Designing a nanobody against dephospho-CoA kinase

The target is bacterial dephospho-CoA kinase.

Target sequence: MKIIGIGGMNGSGKDTVAKYLSEKFGFLNASATEMFLEELKKRGWPPDRESKRKLSAEWRREFGLGVIVDKGVELFNADPKKYKGLAVGSLRNPGEADRVHELGGIMLWVDAEPSIRYERIQKNLAERKGTHVEENKTFEEFLAEEKAEMKHSGDAATLSMGDVKARADITLDNSANVDSFKKTIEKALAAYL

Starting nanobody, numbered sequentially along the chain: QVQLVESGGGLVQTGDSLRLSCAASGRTSSIELMGWFRQAPGKERELVAAINKDGTYTYYADFAKGRFTISRDNAKNMLYLRMSSLKPEDTAVYYCAAALAWLKNVPTSIFDYWGQGTQVTVSS

Folding the sequences together gives this model.
């Protein structure tokens, strides 16, 4: 079983990698975000950052640091002839990255220019009902929040993005258009696929 | 788009040192990996050295180990190759190259952007 774990900066378009692997290369697309949202819905919890953090901590405590990857493996093994491999997206915990490597997989890190990532995030917020640009997040505030998320604080939850990036086997830039990014994905993964 | 311009090539003697420079312009923040290649007459282009964006990864071909040093100055958008103890077999056109992805065991095909090259000639 080929396993590809995917992490990346917010607004980098990391979901495009998992989607492309699924559509072009027959991978199972197992999204950490969707797993959390499905479980939060089951529990009647709001789909907010605090609830995701709480659920993540509970799952790691109960099932181990590789719980998201292991849940993806379970989905793959339910019909193992259906898929060419497993893509586990939205990984934010270094224990998940370590689990990918333990299973013989590779870790990808997706990034883009901060201004482009900010514009993508703002556009998505503006397009959604119930979400307002009036939340007053400037580009400078966005950069400051990102720096804080990348800093070590001694708390495992606050170490996740920088430590996931440190475990990447491949980094990909998605600052240009989607067609350019797909070519970059294919070139970077040619020996693995 | 990314543009790359090499400089610093020339004629030198065996045992000399030489520093190649490569100026990058355009969307330089997208560059995940930069490298130096060389091509001698009648031979295939070969990777000499590579360095990733934050400098945590460097690669050197066997013939370059101990003699060549790759470095990168992101503030100036410059790539350097310091070559020492030059030999006649180092005679080649040297190319600067850039890629939008970084990985270990770098394939030549990952590099999307290339300079025009700078000639290095090492006389005996």
């Amino acid at each position: 079983m080929k396993i590809i774990g995917i992490g990346g900066m917010n607004g980098s378009g990391k979901d495009t990698v998992a989607k492309y692997l699924s559509e072009k290369f027959g991978f199972l697309n197992a999204s950490a975000t969707e797993m959390f949202l499905e479980e939060l819905k089951k529990r009647g919890w709001p789909p907010d950052r605090e609830s995701k953090r709480k659920l993540s901590a509970e799952w790691r405590r109960e099932f181990g640091l590789g719980v998201i990857v292991d849940k993806g493996v379970e989905l793959f093994n339910a019909d193992p002839k259906k898929y060419k491999g497993l893509a586990v997206g939205s990984l934010r915990n270094p224990g998940e990255a370590d689990r990918v490597h333990e299973l013989g997989g590779i870790m990808l890190w997706v990034d883009a220019e901060p201004s482009i990532r900010y514009e993508r995030i703002q556009k998505n917020l503006a397009e959604r009902k119930g979400t307002h640009v009036e939340e007053n997040k400037t580009f400078e505030e966005f950069l400051a929040e990102e720096k804080a998320e990348m800093k070590h604080s001694g708390d495992a939850a606050t170490l996740s993005m920088g430590d996931v990036k440190a475990r990447a086997d491949i980094t990909l830039d998605n600052s240009a258009n989607v067609d350019s990014f797909k070519k970059t994905i294919e070139k970077a993964l040619a020996a693995y696929l | 788009q990314v543009q790359l311009v090499e400089s610093g090539g020339g004629l030198v003697q065996t045992g000399d040192s030489l520093r190649l420079s490569c100026a990058a312009s355009g969307r330089t923040s997208s560059i995940e990996l930069m490298g130096w290649f060389r091509q001698a007459p009648g031979k295939e282009r070969e990777l000499v050295a590579a360095i990733n964006k934050d400098g945590t990864y460097t690669y050197y071909a066997d013939f370059a180990k101990g003699r060549f040093t790759i470095s990168r100055d992101n503030a100036k958008n410059m790539l350097y190759l310091r070559m020492s103890s030059l030999k006649p077999e180092d005679t080649a056109v040297y190319y600067c190259a850039a890629a939008l992805a970084w990985l270990k065991n770098v394939p030549t095909s990952i590099f999307d952007y290339w300079g025009q090259g700078t000639q290095v000639t090492v006389s005996s």

All structures and outcomes here are computed predictions, and none has been checked by experiment.

1. Flag on Ser30→Tyr in the nanobody: a large predicted affinity loss. In the starting sequence, our first working design, this CDR1 serine hydrogen-bonds to the target's Asp173 and Ser175 and rests against Asp173. The mutant cannot be placed reliably, perhaps because a ring is too bulky here.

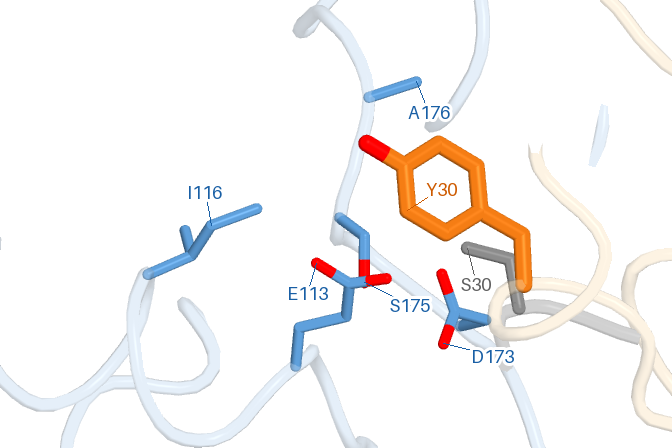
Ser30→Tyr near the target's Asp173 and Ser175, with the old side chain gray, the new one orange and target residues blue. Throughout, dashed lines are the polar contacts of just the one model drawn; the description keeps to bonds found in a majority of the models.

2. Summary for Asp112→Ser: a predicted setback. This CDR3 aspartate forms a salt bridge with Lys187 on a target helix. Serine has no charge to offer the lysine, which may explain why the mutant's position on the target becomes uncertain.

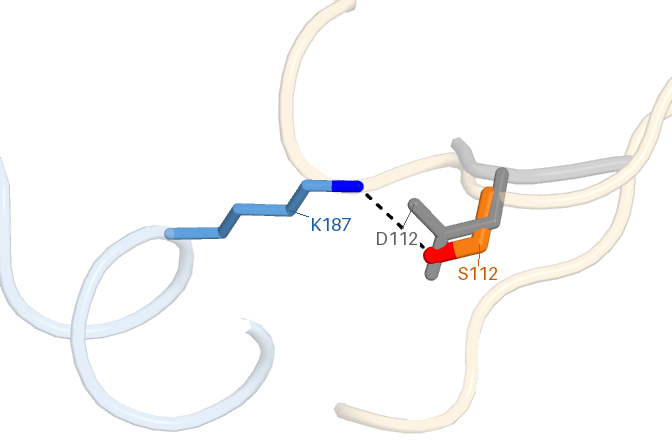
Asp112→Ser beside the target's Lys187.

3. For the Ser30→Glu mutant, predicted affinity declines sharply. No dependable binding mode emerges. Glutamate is longer than serine and would bring negative charge toward the target's Asp173, so both crowding and repulsion are plausible.

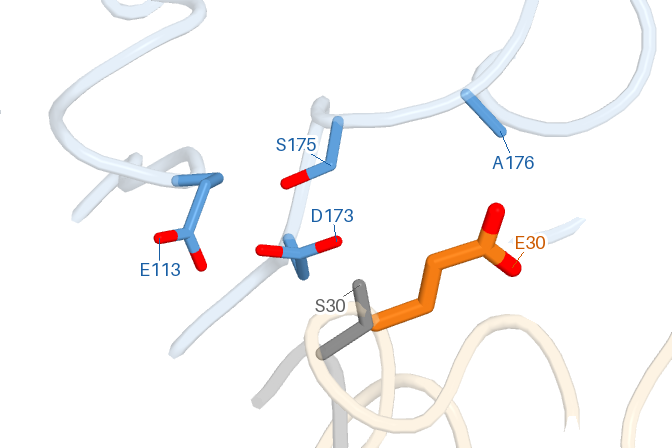
Ser30→Glu with the target's Glu113, Asp173 and Ser175.

4. Flag on Lys104→Gly: a large modelled affinity loss. This CDR3 lysine only grazes the target's Asp169, yet without it the model settles on no clear complex. So light a contact hardly explains the result. Glycine may loosen the loop, and it also removes a positive charge near an acidic residue.

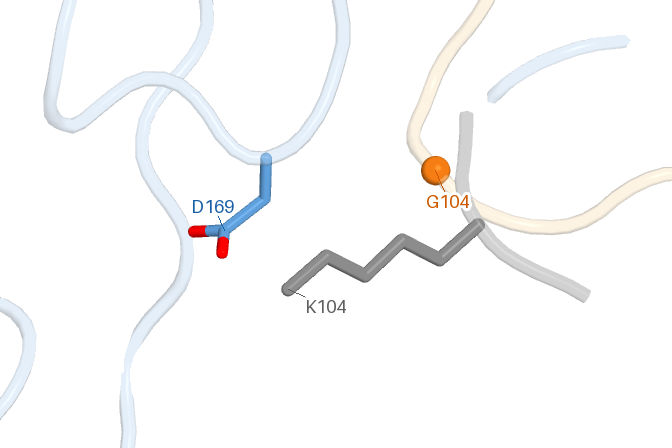
Lys104→Gly laid onto the working design's pose, near the target's Asp169.

5. Summary for Leu100→Thr: a neutral change in the predictions, so leucine stays. Either CDR3 residue makes a backbone-to-backbone hydrogen bond with the target's Asp173, a link that needs no particular side chain. Elsewhere, the nanobody's Ser30 loses its hydrogen bonds to Asp173 and Ser175, while its Ser109 gains a backbone hydrogen bond to the target's Lys187.

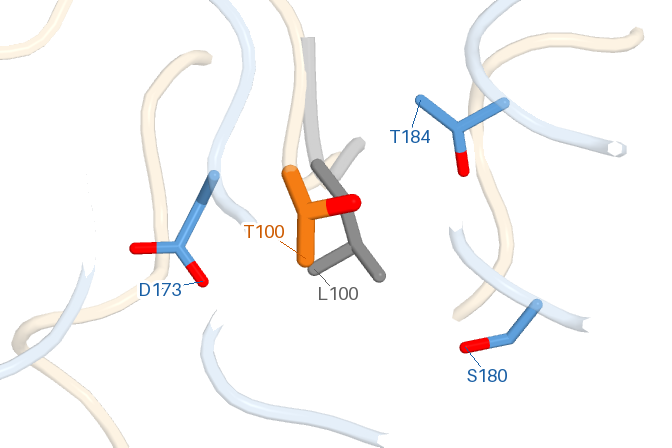
Leu100→Thr with the target's Asp173, Ser180 and Thr184.

6. For the Asp112→Asn mutant, predicted affinity falls steeply, and its placement is unreliable. Asparagine nearly matches aspartate in shape but cannot form the salt bridge to the target's Lys187. This suggests that the charge itself matters.

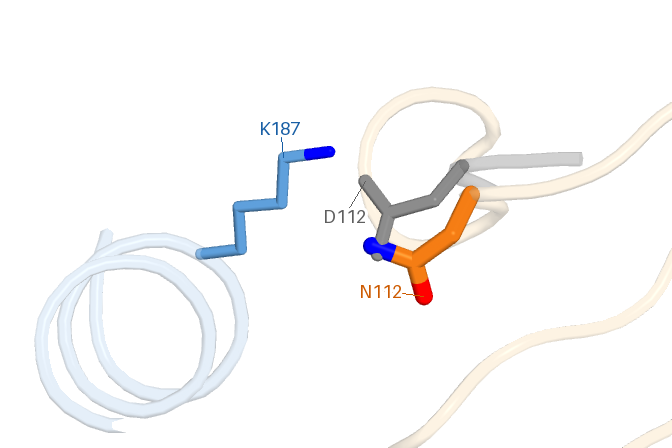
Asp112→Asn beside the target's Lys187.

7. Flag on Ser30→Lys: a large predicted affinity loss. Lysine might seem a good partner for the target's Asp173, but no convincing complex replaces the one serine supports. With aromatic, acidic and basic replacements all faring badly, size looks more important here than charge.

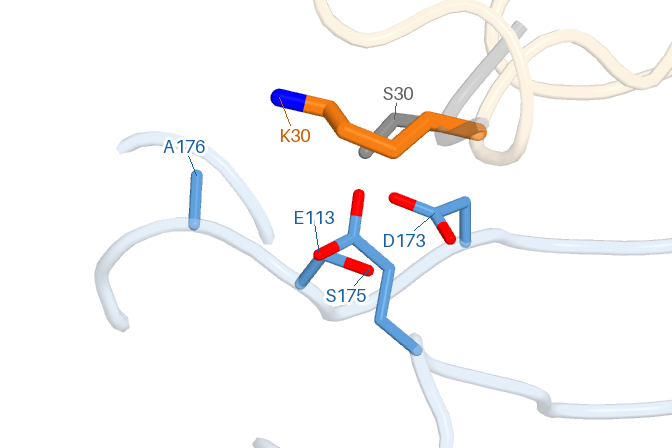
Ser30→Lys with the target's Glu113, Asp173 and Ser175.

8. Summary for Asp112→Arg: a major predicted setback. The change swaps the salt-bridge partner of the target's Lys187 for a long side chain of like charge. The two probably repel, and the model finds no trustworthy arrangement.

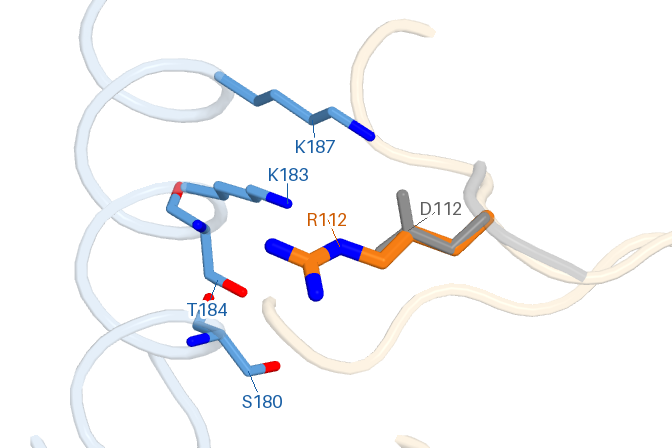
Asp112→Arg laid onto the working design's pose, with the target's Lys183, Thr184 and Lys187.

9. For the Pro107→Arg mutant, predicted affinity improves. Proline at this CDR3 position has no persistent target contact, whereas arginine hydrogen-bonds to the backbone of the target's Lys187. Its reach and hydrogen-bond donors seem to suit this helix. The nanobody's Trp102 also gains packing against target residues Asp169 and Ile170, although its Ser29 stops packing against the target's Glu113. This mutant becomes the working design.

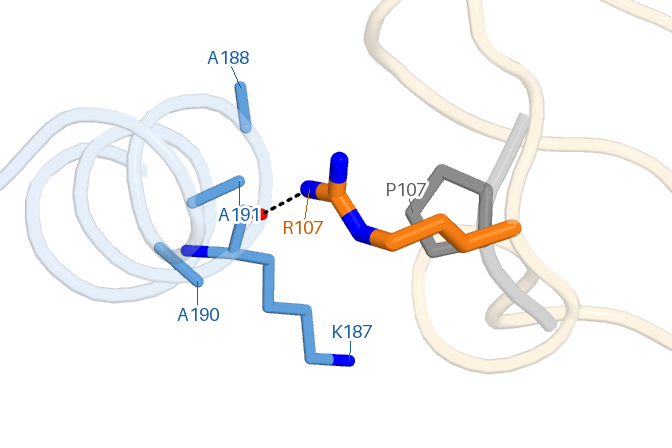
Pro107→Arg with the target's Lys187, Ala188, Ala190 and Ala191.

10. Flag on Tyr57→His: a predicted affinity gain. Neither residue at this CDR2 position touches the target consistently, so local contacts do not explain it. The effect may be indirect: the nanobody's Leu103 gains packing on the target's Ala188, and its Lys104 gains a backbone-to-backbone hydrogen bond with the target's Asp169. Less favorably, its Glu32 now lies near the target's similarly charged Asp111. His57 joins Arg107 in the working design.

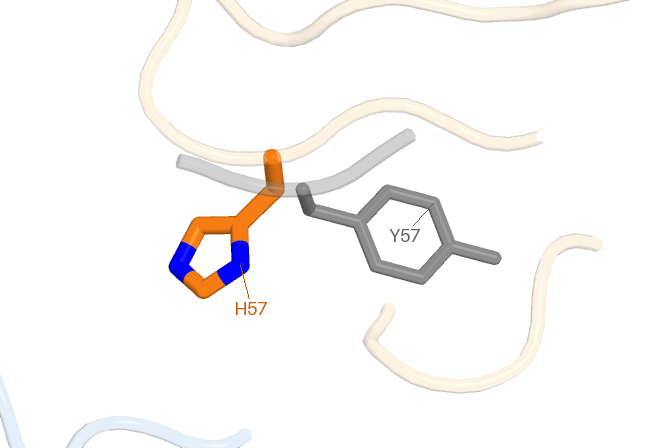
Tyr57→His, with no target residue near enough to be drawn.

11. Summary for Trp102→Thr: a major computed setback. This CDR3 tryptophan lies against the target's Asp169 and Ile170 while pairing backbones with Thr171. Threonine keeps the pairing and adds a hydrogen bond to the Thr171 backbone, but loses the packing. The nanobody's Glu32 trades its hydrogen bond to Thr171 for packing, and its Arg107 loses a hydrogen bond to the backbone of the target's Ala188. One extra polar contact apparently cannot replace the broad indole surface.

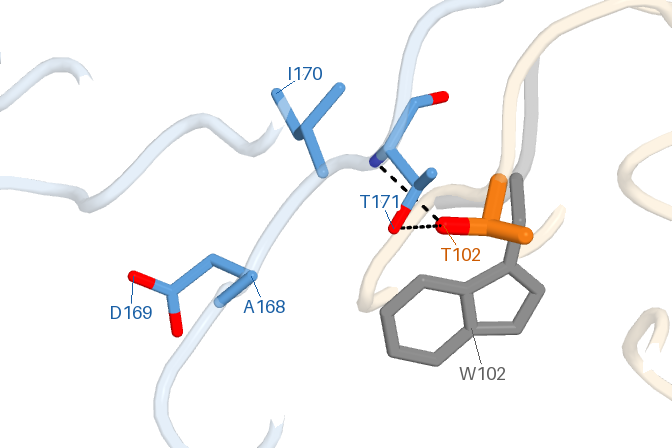
Trp102→Thr with the target's Asp169, Ile170 and Thr171.

12. For the Leu100→Asn mutant, predicted affinity holds steady, and leucine is retained. The backbone hydrogen bond with the target's Asp173 survives, though the nanobody's Ser30 loses its own bond to that residue. Position 100 again appears to work mainly through its backbone.

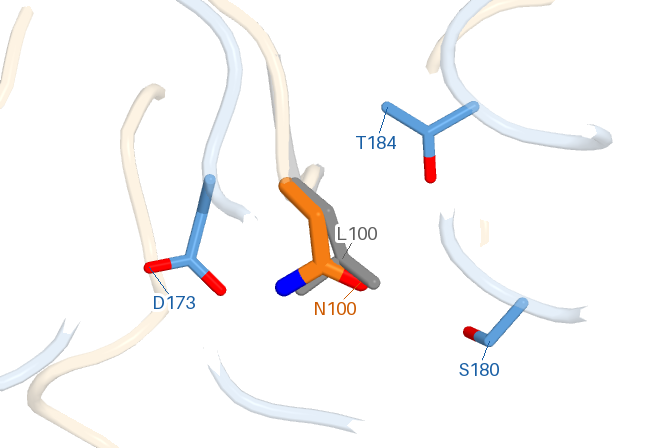
Leu100→Asn with the target's Asp173, Ser180 and Thr184.

13. Flag on Ser109→Tyr: a large predicted affinity loss. This CDR3 serine just brushes the target's Lys187, and the mutant has no well-defined binding mode. The contacts offer little explanation, though a large ring could disturb the loop's shape.

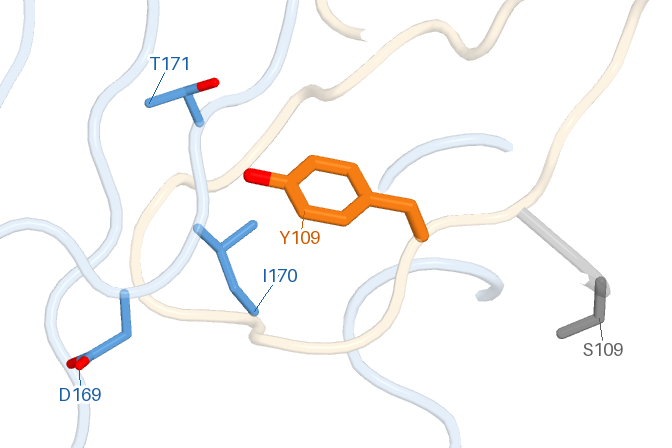
Ser109→Tyr laid onto the working design's pose, with the target's Asp169, Ile170 and Thr171.

14. Summary for Ser30→Asn: a predicted setback. Serine here hydrogen-bonds to the target's Asp173. Asparagine still rests against that residue but bonds to the target's Ser175 instead, and the nanobody's Ser109 gains a backbone hydrogen bond to the target's Lys187. The smaller penalty than with tyrosine, glutamate or lysine fits a site with little spare room.

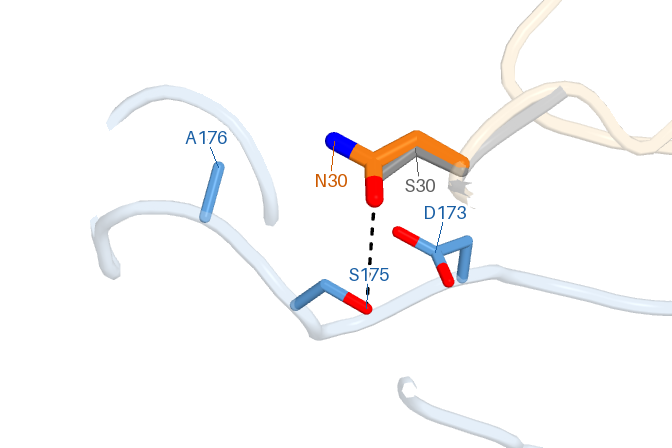
Ser30→Asn with the target's Asp173, Ser175 and Ala176.

15. For the Ala101→Asn mutant, predicted affinity drops sharply. This CDR3 alanine lightly touches the target's Thr171, Leu172, Thr184 and Ala188, where a strand meets a helix. A larger, polar amide probably fits poorly in that partly hydrophobic space, and the mutant cannot be positioned with confidence.

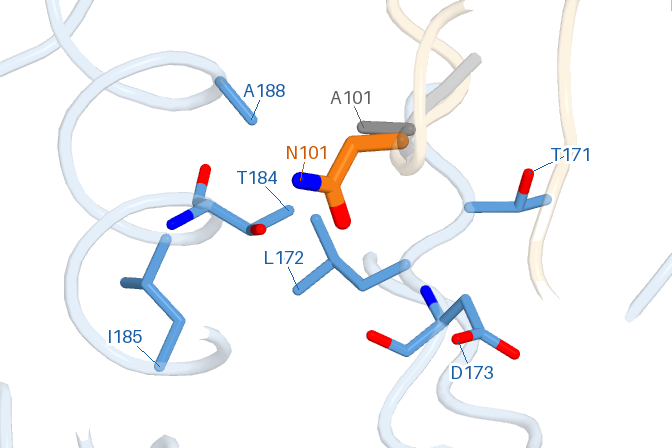
Ala101→Asn laid onto the working design's pose, with the target's Thr171, Leu172, Thr184 and Ala188.

16. Flag on Ser29→Tyr: a modelled affinity gain. This CDR1 serine offers only a hydrogen bond to the target's Glu113. Tyrosine instead bonds to the target's Asp111 and spreads across Asp111, Ala112, Glu113 and Pro114, where a loop enters a helix. Unlike neighboring position 30, this site seems to have room for a ring. Tyr29 enters the working design.

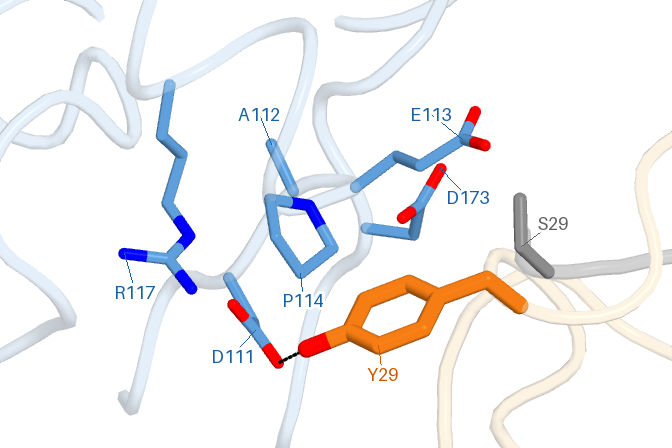
Ser29→Tyr with the target's Asp111, Ala112, Glu113 and Pro114.

17. Summary for Arg27→Lys: a neutral change in the model, so arginine stays. Although this CDR1 arginine initially forms a salt bridge with the target's Glu113, in the working design it simply leans on the target's Ser175. Lysine makes no lasting contact, suggesting that this packing contributes little.

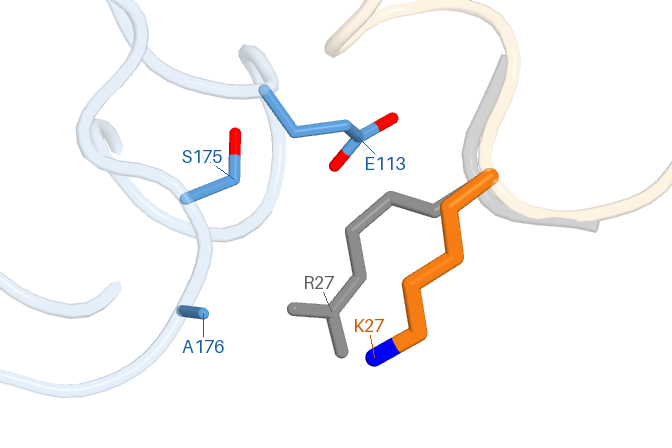
Arg27→Lys with the target's Glu113, Ser175 and Ala176.

18. For the Ser30→Asn mutant, now alongside Tyr29, predicted affinity declines. Serine hydrogen-bonds to both Asp173 and Ser175 of the target, whereas asparagine keeps the Ser175 bond and only packs against Asp173. The nanobody's Arg27 regains its salt bridge to the target's Glu113, and its Glu32 packs on the target's Thr171, but these additions do not compensate. The compact serine again seems the better fit and is kept.

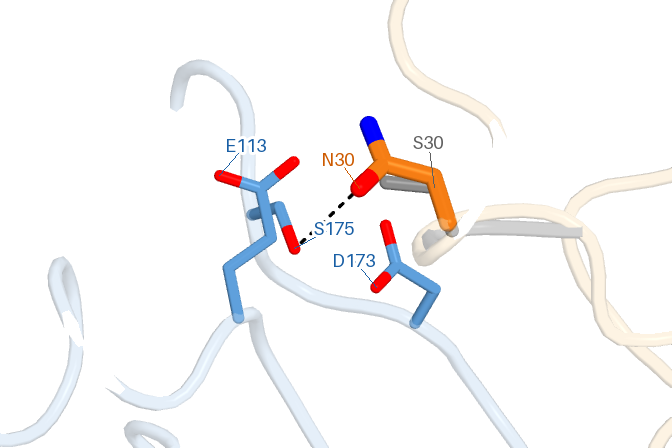
Ser30→Asn with the target's Glu113, Asp173 and Ser175.

The best design overall carries Ser29→Tyr/Tyr57→His/Pro107→Arg. It is predicted to bind far better than the starting nanobody, with a confidently modelled interface.

Final sequence: QVQLVESGGGLVQTGDSLRLSCAASGRTYSIELMGWFRQAPGKERELVAAINKDGTHTYYADFAKGRFTISRDNAKNMLYLRMSSLKPEDTAVYYCAAALAWLKNVRTSIFDYWGQGTQVTVSS

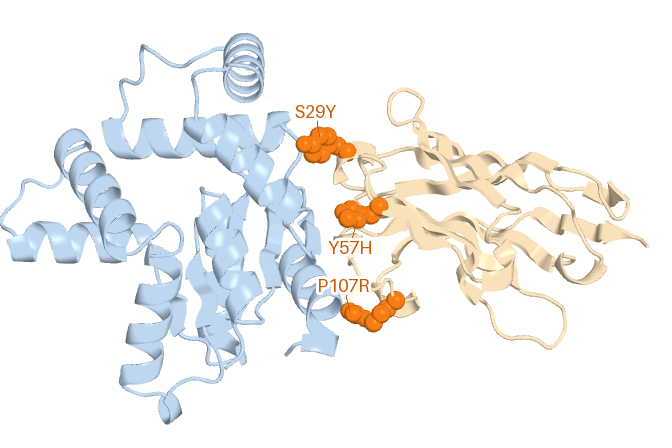
The final complex, with the target pale blue, the nanobody pale orange and the changed side chains as orange spheres.

The predictions favor a binder whose CDR3 runs along the target's Asp169–Asp173 stretch, making backbone hydrogen bonds through positions 100, 102 and 104. Position 100 accepts leucine, threonine or asparagine, but its neighbors are more demanding: a small alanine at 101, a broad tryptophan at 102, and lysine at 104, which finally forms a salt bridge with the target's Asp169. Against the target's Lys187–Ala188 helix, the model favors a negative charge at binder position 112 and arginine at 107. The binder's Leu103 and Ile110 supply hydrophobic packing there, though neither is varied.

In CDR1, the predictions favor tyrosine at 29 to cover the target's Asp111–Pro114 and serine at 30 to engage its Asp173 and Ser175. Position 27 accepts arginine or lysine, and histidine is preferred to tyrosine at 57 for reasons that remain unclear. The changes to avoid, by these predictions, are enlarging the binder's residues 30, 101 or 109, shrinking Trp102, putting glycine at 104, and neutralizing or reversing the charge of Asp112.